# Side-chain replacements in an antibody Fv against a glyoxalase-like protein

The target is a glyoxalase-like domain-containing protein from Actinomycetes: MRMLIQEIMIDSESPADLARFWASLMGCRWGSVNADLAVVAAAPIRIAFQRVPEPKQVKNRLHLDVQVADAGEACASAIDLGARRAGREELNETGDGYVVMIDPEGNEFCFVVDNDGGWERLAAESLSQN

The starting Fv, numbered sequentially along each chain, is: VH: QVQLQQPGAELVKPGASVKLSCKASGYNITDYYMHWVKQRPGHGLEWIGEIYAGFGRINYNEKIQKKATLTADKSSSTAFMQLSSLTSEDSAVYYCARFGIKKDEDVWGAGTTVTVSS VL: DILLTQSPAILSVSPGERVSFSCRASQSLYKFLHWYQQRTNGSPRLLIKYASQSVSGIPSRFSGSGSGTDFTLSINSVESEDIANYYCQQYWNLPVTFGSGTKLEIK

Predicted starting complex, target first:
């Protein structure tokens, strides 16, 4: 039996509002299914938001890494949309690396820059060992 | 057009409280942080805090003795700042602002002049 | 907290002269430094965003440069309407901070 990831579901206090944030950030379409469910046409996989009554209380265990060409420009866009920096980052002299961000509901995610291809090479090497 | 409307002046007695309003028009206040900035006569600009009404997120400037309480009312499109236990040091102009810099949507109110006197 | 140090406190120039305002940050802001103008009895007005980007409705005589920790605002030909205080600002990190300001005077 073949298994495919259909979407990434994120719990949210305000699905439409959080979906609009992510869609605006990534420059893609979004829509509400109803008051408790919204979807974002993110690539390579759809992101969905479902309403829950509880607020976020602990660091999330599932962490999106959003690849961008420039960390500074990405952070600027995110901050103007209501995100904040978590305050942890590692960028080398060519601008490759990551910046940890917090979305409007407190979900941690990263902008990642891999213009030099270093991470993709390391990942590919690691995967070929099996 | 986006506008932030503030009353022009408030005269209050020492020890009292005042609630300053900032009415937004031309946009949905739940989609942006609303910032509050203090400016004493002859002084620079001092950030008080911010509120993101859509998610109920509030951050205050921790270096300043906490005199401010930020709230918002979505139905009236109005942000509020309550200042308590007023002293002469609280006499200032208080601005509300939206920092929509990426889209050239940076907007400031005209400011409310608070005067604390006997 | 990110401290923004502006210098000098006062600039006094003749009409038509070029003037430059300095802002130094206590830690790198990359390009996330913004410049505001505040005329007497007025609200702050955004002049330059992201260190060097133009803002709609702002005269082209205003320009900005810099990145990291050192930033400059320039007026290439000062006009009498430019009499104001000028502030640099960042909201890259909380708390949001402003520089102490530079007052521009016209002789």

All structures and effects here come from comparing computed models of the complex, not from measurement.

## Step 1: VH Tyr33His/Arg57Ser

Consider VH Tyr33His/Arg57Ser, which is predicted to worsen binding greatly. In the starting design, Tyr33 in CDR-H1 rests against target Gly82 and Arg84, while Arg57 in CDR-H2 grazes the target loop around Pro104. Both replacements are smaller and may cover less surface, but the variant cannot be placed reliably. The starting design remains the parent sequence.

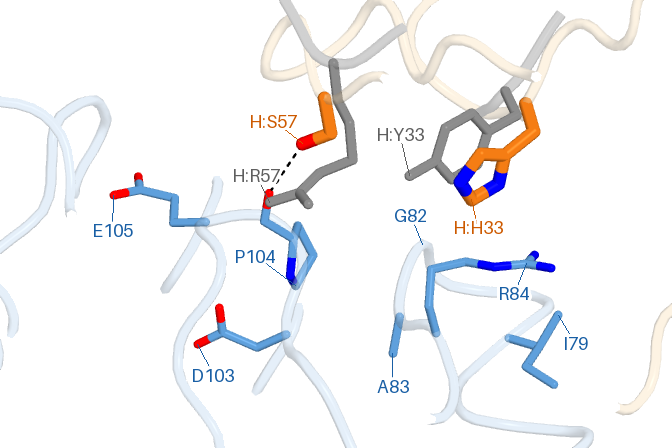
VH Tyr33His/Arg57Ser near target Gly82, Arg84 and Pro104, with old side chains gray, new ones orange and target residues blue. Each close-up shows one of several predicted models, with close polar atoms joined by dashes; some don't hold up in repeat predictions, and the text doesn't count them.

## Step 2: VH Phe55Leu and VL Asn93Lys

For VH Phe55Leu with VL Asn93Lys, the computed verdict is strongly destabilizing for binding. Phe55 in CDR-H2 lies against target Asp17, Pro104 and Glu105, and Asn93 in CDR-L3 hydrogen-bonds to target Arg85. Leucine gives up a flat ring, and lysine could repel that arginine. With the variant's position uncertain, either explanation is conjecture.

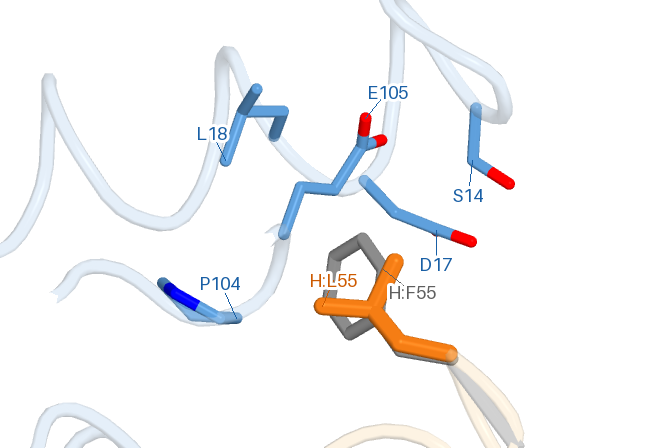
VH Phe55Leu, overlaid on the earlier pose, near target Asp17, Pro104 and Glu105.

## Step 3: VH Tyr33Thr/Arg57Lys

If VH Tyr33Thr/Arg57Lys were made, predicted binding would be compromised. Lysine preserves the positive charge near target Pro104, but threonine is probably too short to replace the ring over target Gly82 and Arg84. No dependable binding geometry emerges, and the two effects cannot be separated.

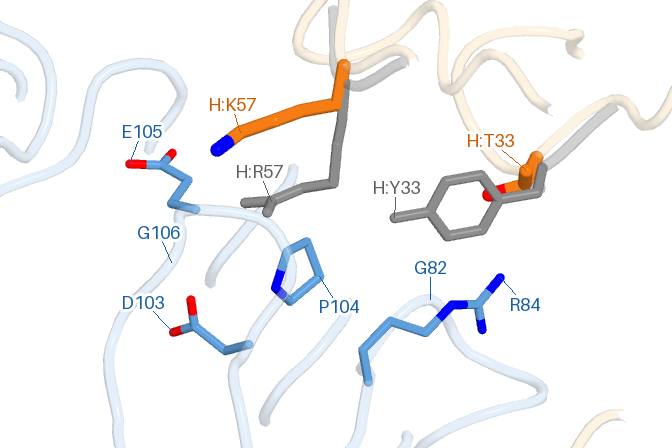
VH Tyr33Thr/Arg57Lys, overlaid on the earlier pose, near target Gly82, Arg84 and Pro104.

## Step 4: VH Tyr33Trp

If VH Tyr33Trp is made, binding is expected to be better. Tryptophan keeps the contacts with target Gly82 and Arg84 and adds a hydrogen bond to the backbone of target Ile79. A broad ring with its own NH donor seems well suited to this patch, where glycine leaves the backbone accessible. Nearby, VH Tyr52 gains contact with target Leu81 and VH Arg57 with target Pro104, although VL Phe32 loses target Cys75. Trp33 enters the parent sequence.

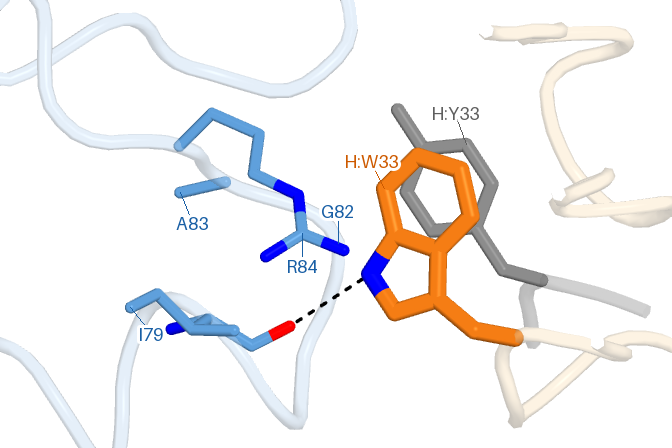
VH Tyr33Trp beside target Ile79, Gly82 and Arg84.

## Step 5: VH Asp104Gly

In the presence of VH Asp104Gly, modelled binding appears essentially unaffected. Neither residue at this CDR-H3 position makes lasting contact with the target, which probably explains why the charge is dispensable. The parent sequence keeps Asp104.

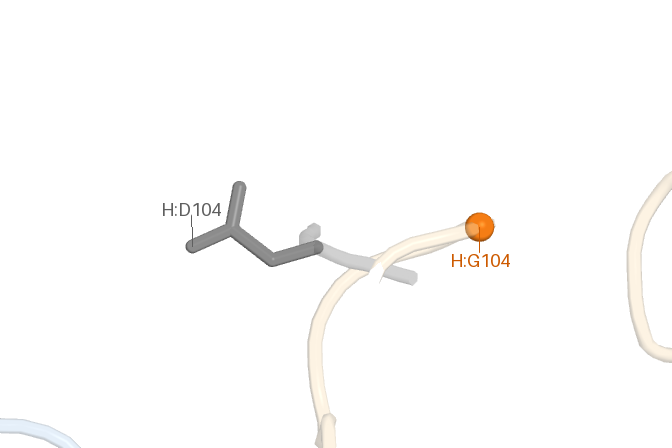
VH Asp104Gly, with the old binder overlaid on the new pose and no target residue close enough to draw.

## Step 6: VH Phe55Tyr

Consider VH Phe55Tyr, which tends to worsen binding in the model. The ring still meets target Asp17 and Pro104, but exchanges target Leu18 and Glu105 for Phe21 and Gly82. The added hydroxyl gains no hydrogen bond and may push the ring out of its preferred seat. Phe55 stays.

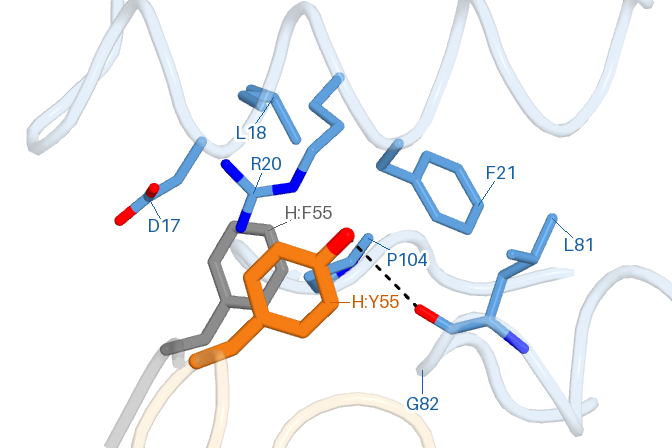
VH Phe55Tyr among target Asp17, Leu18, Phe21, Gly82 and Pro104.

## Step 7: VH Gly54Asp

For VH Gly54Asp, the predicted verdict is strongly destabilizing. Gly54 in CDR-H2 only brushes target Asp17. Aspartate forms a salt bridge with target Arg20, but also presses its negative charge against Asp17. That repulsion plausibly outweighs the new bridge, so check every charged neighbor before valuing an ion pair.

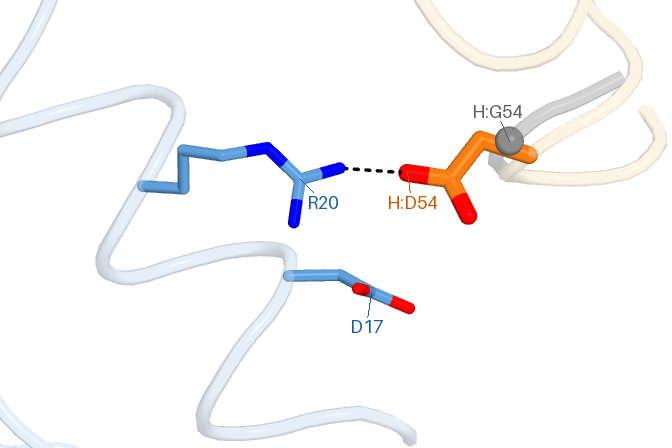
VH Gly54Asp beside target Asp17 and Arg20.

## Step 8: VH Gly54Arg and VL Val96Tyr

If VH Gly54Arg and VL Val96Tyr were made together, computed binding would be improved. Arg54 lies against target Asp17 and forms a salt bridge with it, despite approaching the like-charged target Arg20. In CDR-L3, Val96 has no stable contact, whereas the longer Tyr96 reaches target Arg84, touching it and hydrogen-bonding to it.

Elsewhere, target Cys75 trades VL Trp92 for VL Phe32, and VH Arg57 loses its packing against target Pro104. Either replacement could account for the gain, and both join the parent sequence.

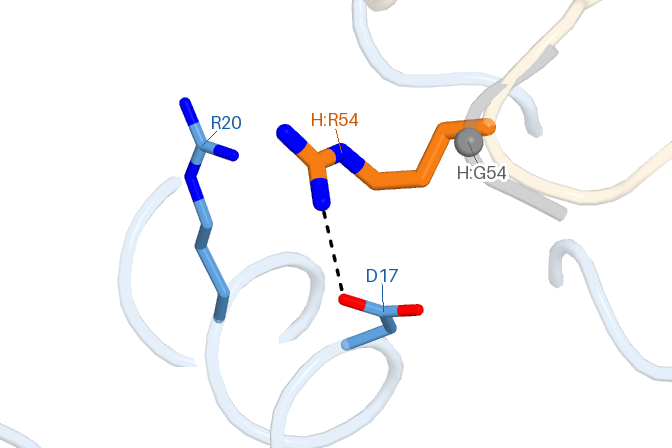
VH Gly54Arg beside target Asp17 and Arg20.

## Step 9: VL Tyr91Asp

If VL Tyr91Asp is made, binding is predicted to be much poorer. Tyr91 in CDR-L3 covers Ile79 on a target helix. A short, charged side chain is presumably a poor partner for that hydrophobic surface, though the variant's placement is too uncertain to confirm this.

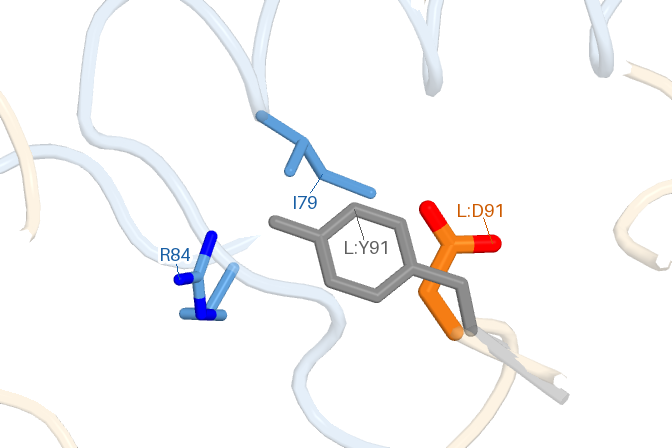
VL Tyr91Asp near target Ile79 and Arg84.

## Step 10: VH Tyr52Phe/Arg57Thr

In the presence of VH Tyr52Phe/Arg57Thr, predicted binding appears about the same. Phe52 keeps the ring contacts with target Leu81 and Gly82 but loses the hydrogen bond to the Leu81 backbone. Thr57 gives up a hydrogen bond to the backbone of target Pro104 and only skims that residue. These bonds may be worth little, since water can satisfy exposed backbone too. The parent sequence is unchanged.

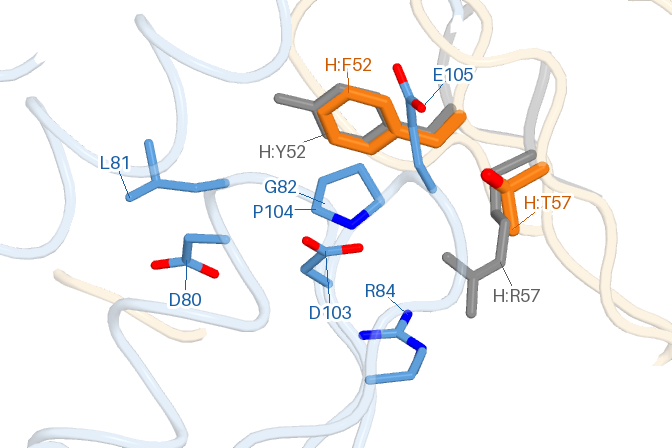
VH Tyr52Phe/Arg57Thr near target Leu81, Gly82 and Pro104.

## Step 11: VH Phe55Val

Consider VH Phe55Val, which is expected to worsen binding sharply. Phenylalanine sits against target Asp17 and Pro104, while valine only just reaches target Pro104 and Glu105. VH Tyr52 also loses its hold on target Leu81, and a few new contacts elsewhere do not appear to compensate. Together with the tyrosine result, this suggests a site that wants a full ring with a nonpolar tip.

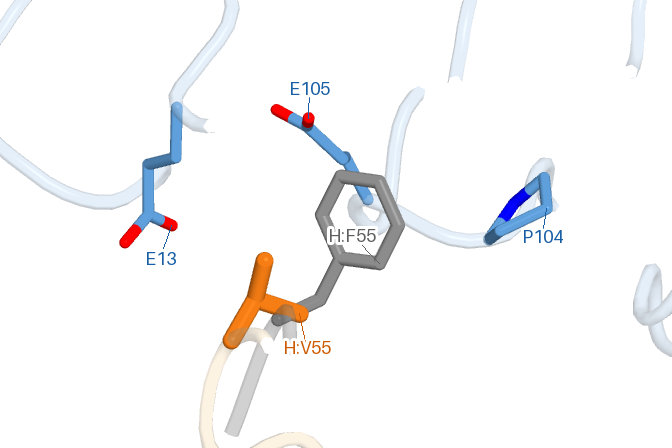
VH Phe55Val near target Pro104 and Glu105, with the old binder overlaid on the new pose.

## Step 12: VH Phe55Leu/Arg57Lys

For VH Phe55Leu/Arg57Lys, the modelled verdict is strongly destabilizing. These conservative-looking replacements remove the ring against target Asp17 and Pro104 and the guanidinium group near the Pro104 backbone. The model finds no trustworthy arrangement. Steps 10 and 11 make the lost ring the likelier cause, but leucine is never tested alone.

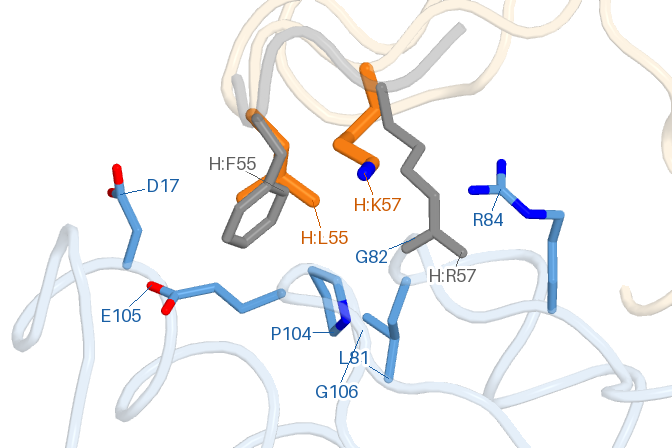
VH Phe55Leu/Arg57Lys near target Asp17, Pro104 and Glu105.

## Step 13: VL Phe32Gly

If VL Phe32Gly were made, predicted binding would be severely compromised. Phe32 in CDR-L1 lies across target Gly72, Cys75 and Ala76, small residues that let a ring come close to the helix. Glycine keeps none of these contacts and probably leaves a gap. VL Trp92 also loses touch with target Glu89.

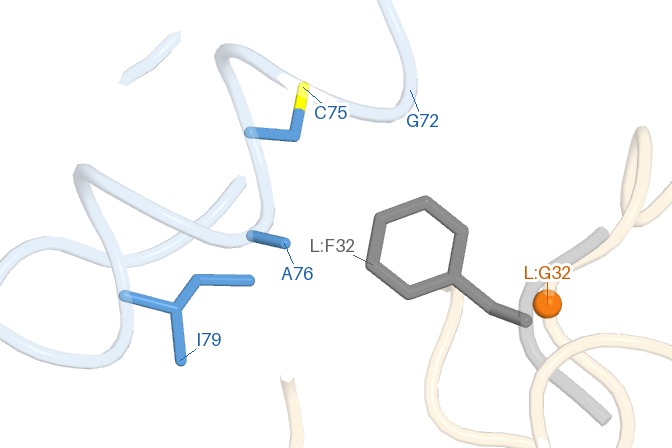
VL Phe32Gly facing target Gly72, Cys75, Ala76 and Ile79.

## Step 14: VH Arg57His and VL Leu94Trp

If VH Arg57His and VL Leu94Trp are made, binding is expected to be far poorer. In the parent sequence, Arg57 hydrogen-bonds to the backbone of target Pro104, and Leu94 in CDR-L3 touches target Arg84. Tryptophan might crowd that already surrounded arginine, but without a reliable model of the complex, neither replacement can be singled out.

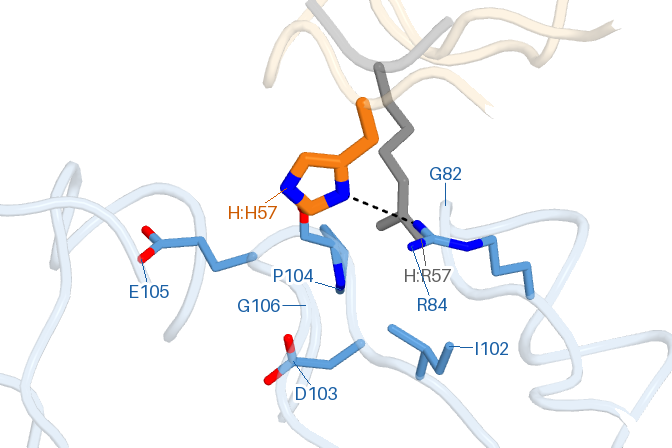
VH Arg57His near target Asp103, Pro104 and Glu105.

## Step 15: VH Gly100Arg

In the presence of VH Gly100Arg, predicted binding appears greatly enhanced. Gly100 in CDR-H3 makes no persistent contact, but arginine reaches the backbone of target Asp80 and hydrogen-bonds to it. The backbone of VH Ile101 also gains a hydrogen bond to Asp80. This residue lies near the end of a helix, where free carbonyls tend to welcome a positively charged donor.

VH Trp33 shifts its hydrogen bond from target Ile79 to Gly82, and VH Tyr52 leaves target Leu81 for Pro104, so some of the gain may reflect a wider resettling. Arg100 is carried forward.

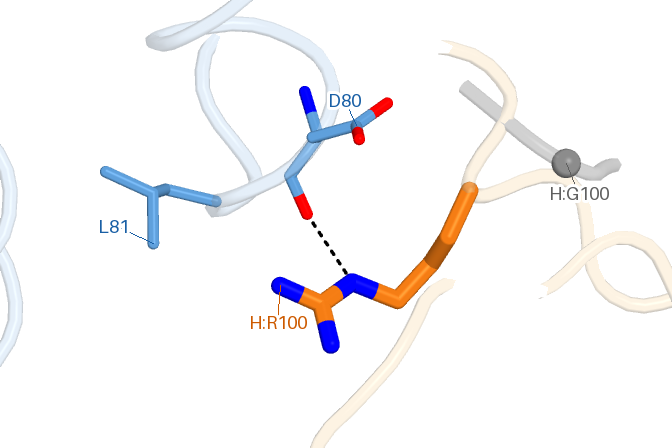
VH Gly100Arg beside target Asp80 and Leu81, with the old binder overlaid on the new pose.

## The final design

The best design combines VH Tyr33Trp/Gly54Arg/Gly100Arg with VL Val96Tyr. Its interface is modelled with confidence, and it is predicted to bind far better than the starting Fv.

Its sequence is: VH: QVQLQQPGAELVKPGASVKLSCKASGYNITDYWMHWVKQRPGHGLEWIGEIYARFGRINYNEKIQKKATLTADKSSSTAFMQLSSLTSEDSAVYYCARFRIKKDEDVWGAGTTVTVSS VL: DILLTQSPAILSVSPGERVSFSCRASQSLYKFLHWYQQRTNGSPRLLIKYASQSVSGIPSRFSGSGSGTDFTLSINSVESEDIANYYCQQYWNLPYTFGSGTKLEIK

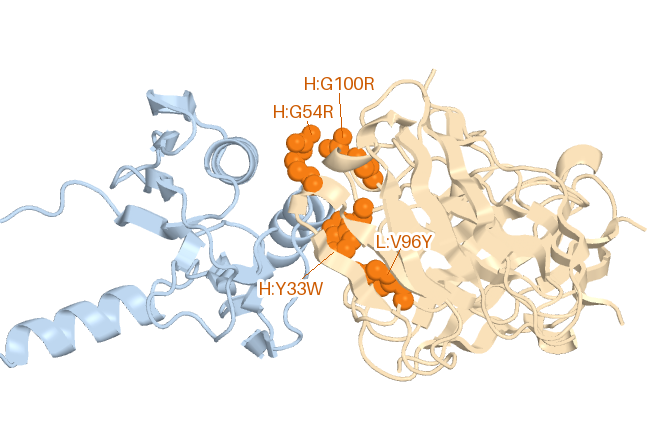
The final complex, with the target pale blue, the binder pale orange and side chains that differ from the start as orange spheres.

## What this target wants

The predictions favor aromatic rings at four positions: tryptophan at VH 33 over target Gly82 and Arg84, phenylalanine at VH 55 against target Asp17 and Pro104, and VL Phe32 and Tyr91 along the target helix from Gly72 to Ile79.

They also favor hydrogen bonds from CDR-H3 to target Asp80, above all with arginine at VH 100. VH Arg54 facing target Asp17 and VL Tyr96 facing target Arg84 are supported only as a pair. The salt bridges from VH Asp31 to target Arg20 and from VH Glu50 to target Arg84 appear in both the first and final models, but their worth is untested.

The models argue against shrinking those four rings, adding a hydroxyl at VH 55, or placing aspartate at VH 54 or VL 91. They leave more freedom at VH 104, and tolerate phenylalanine at VH 52 together with threonine at VH 57.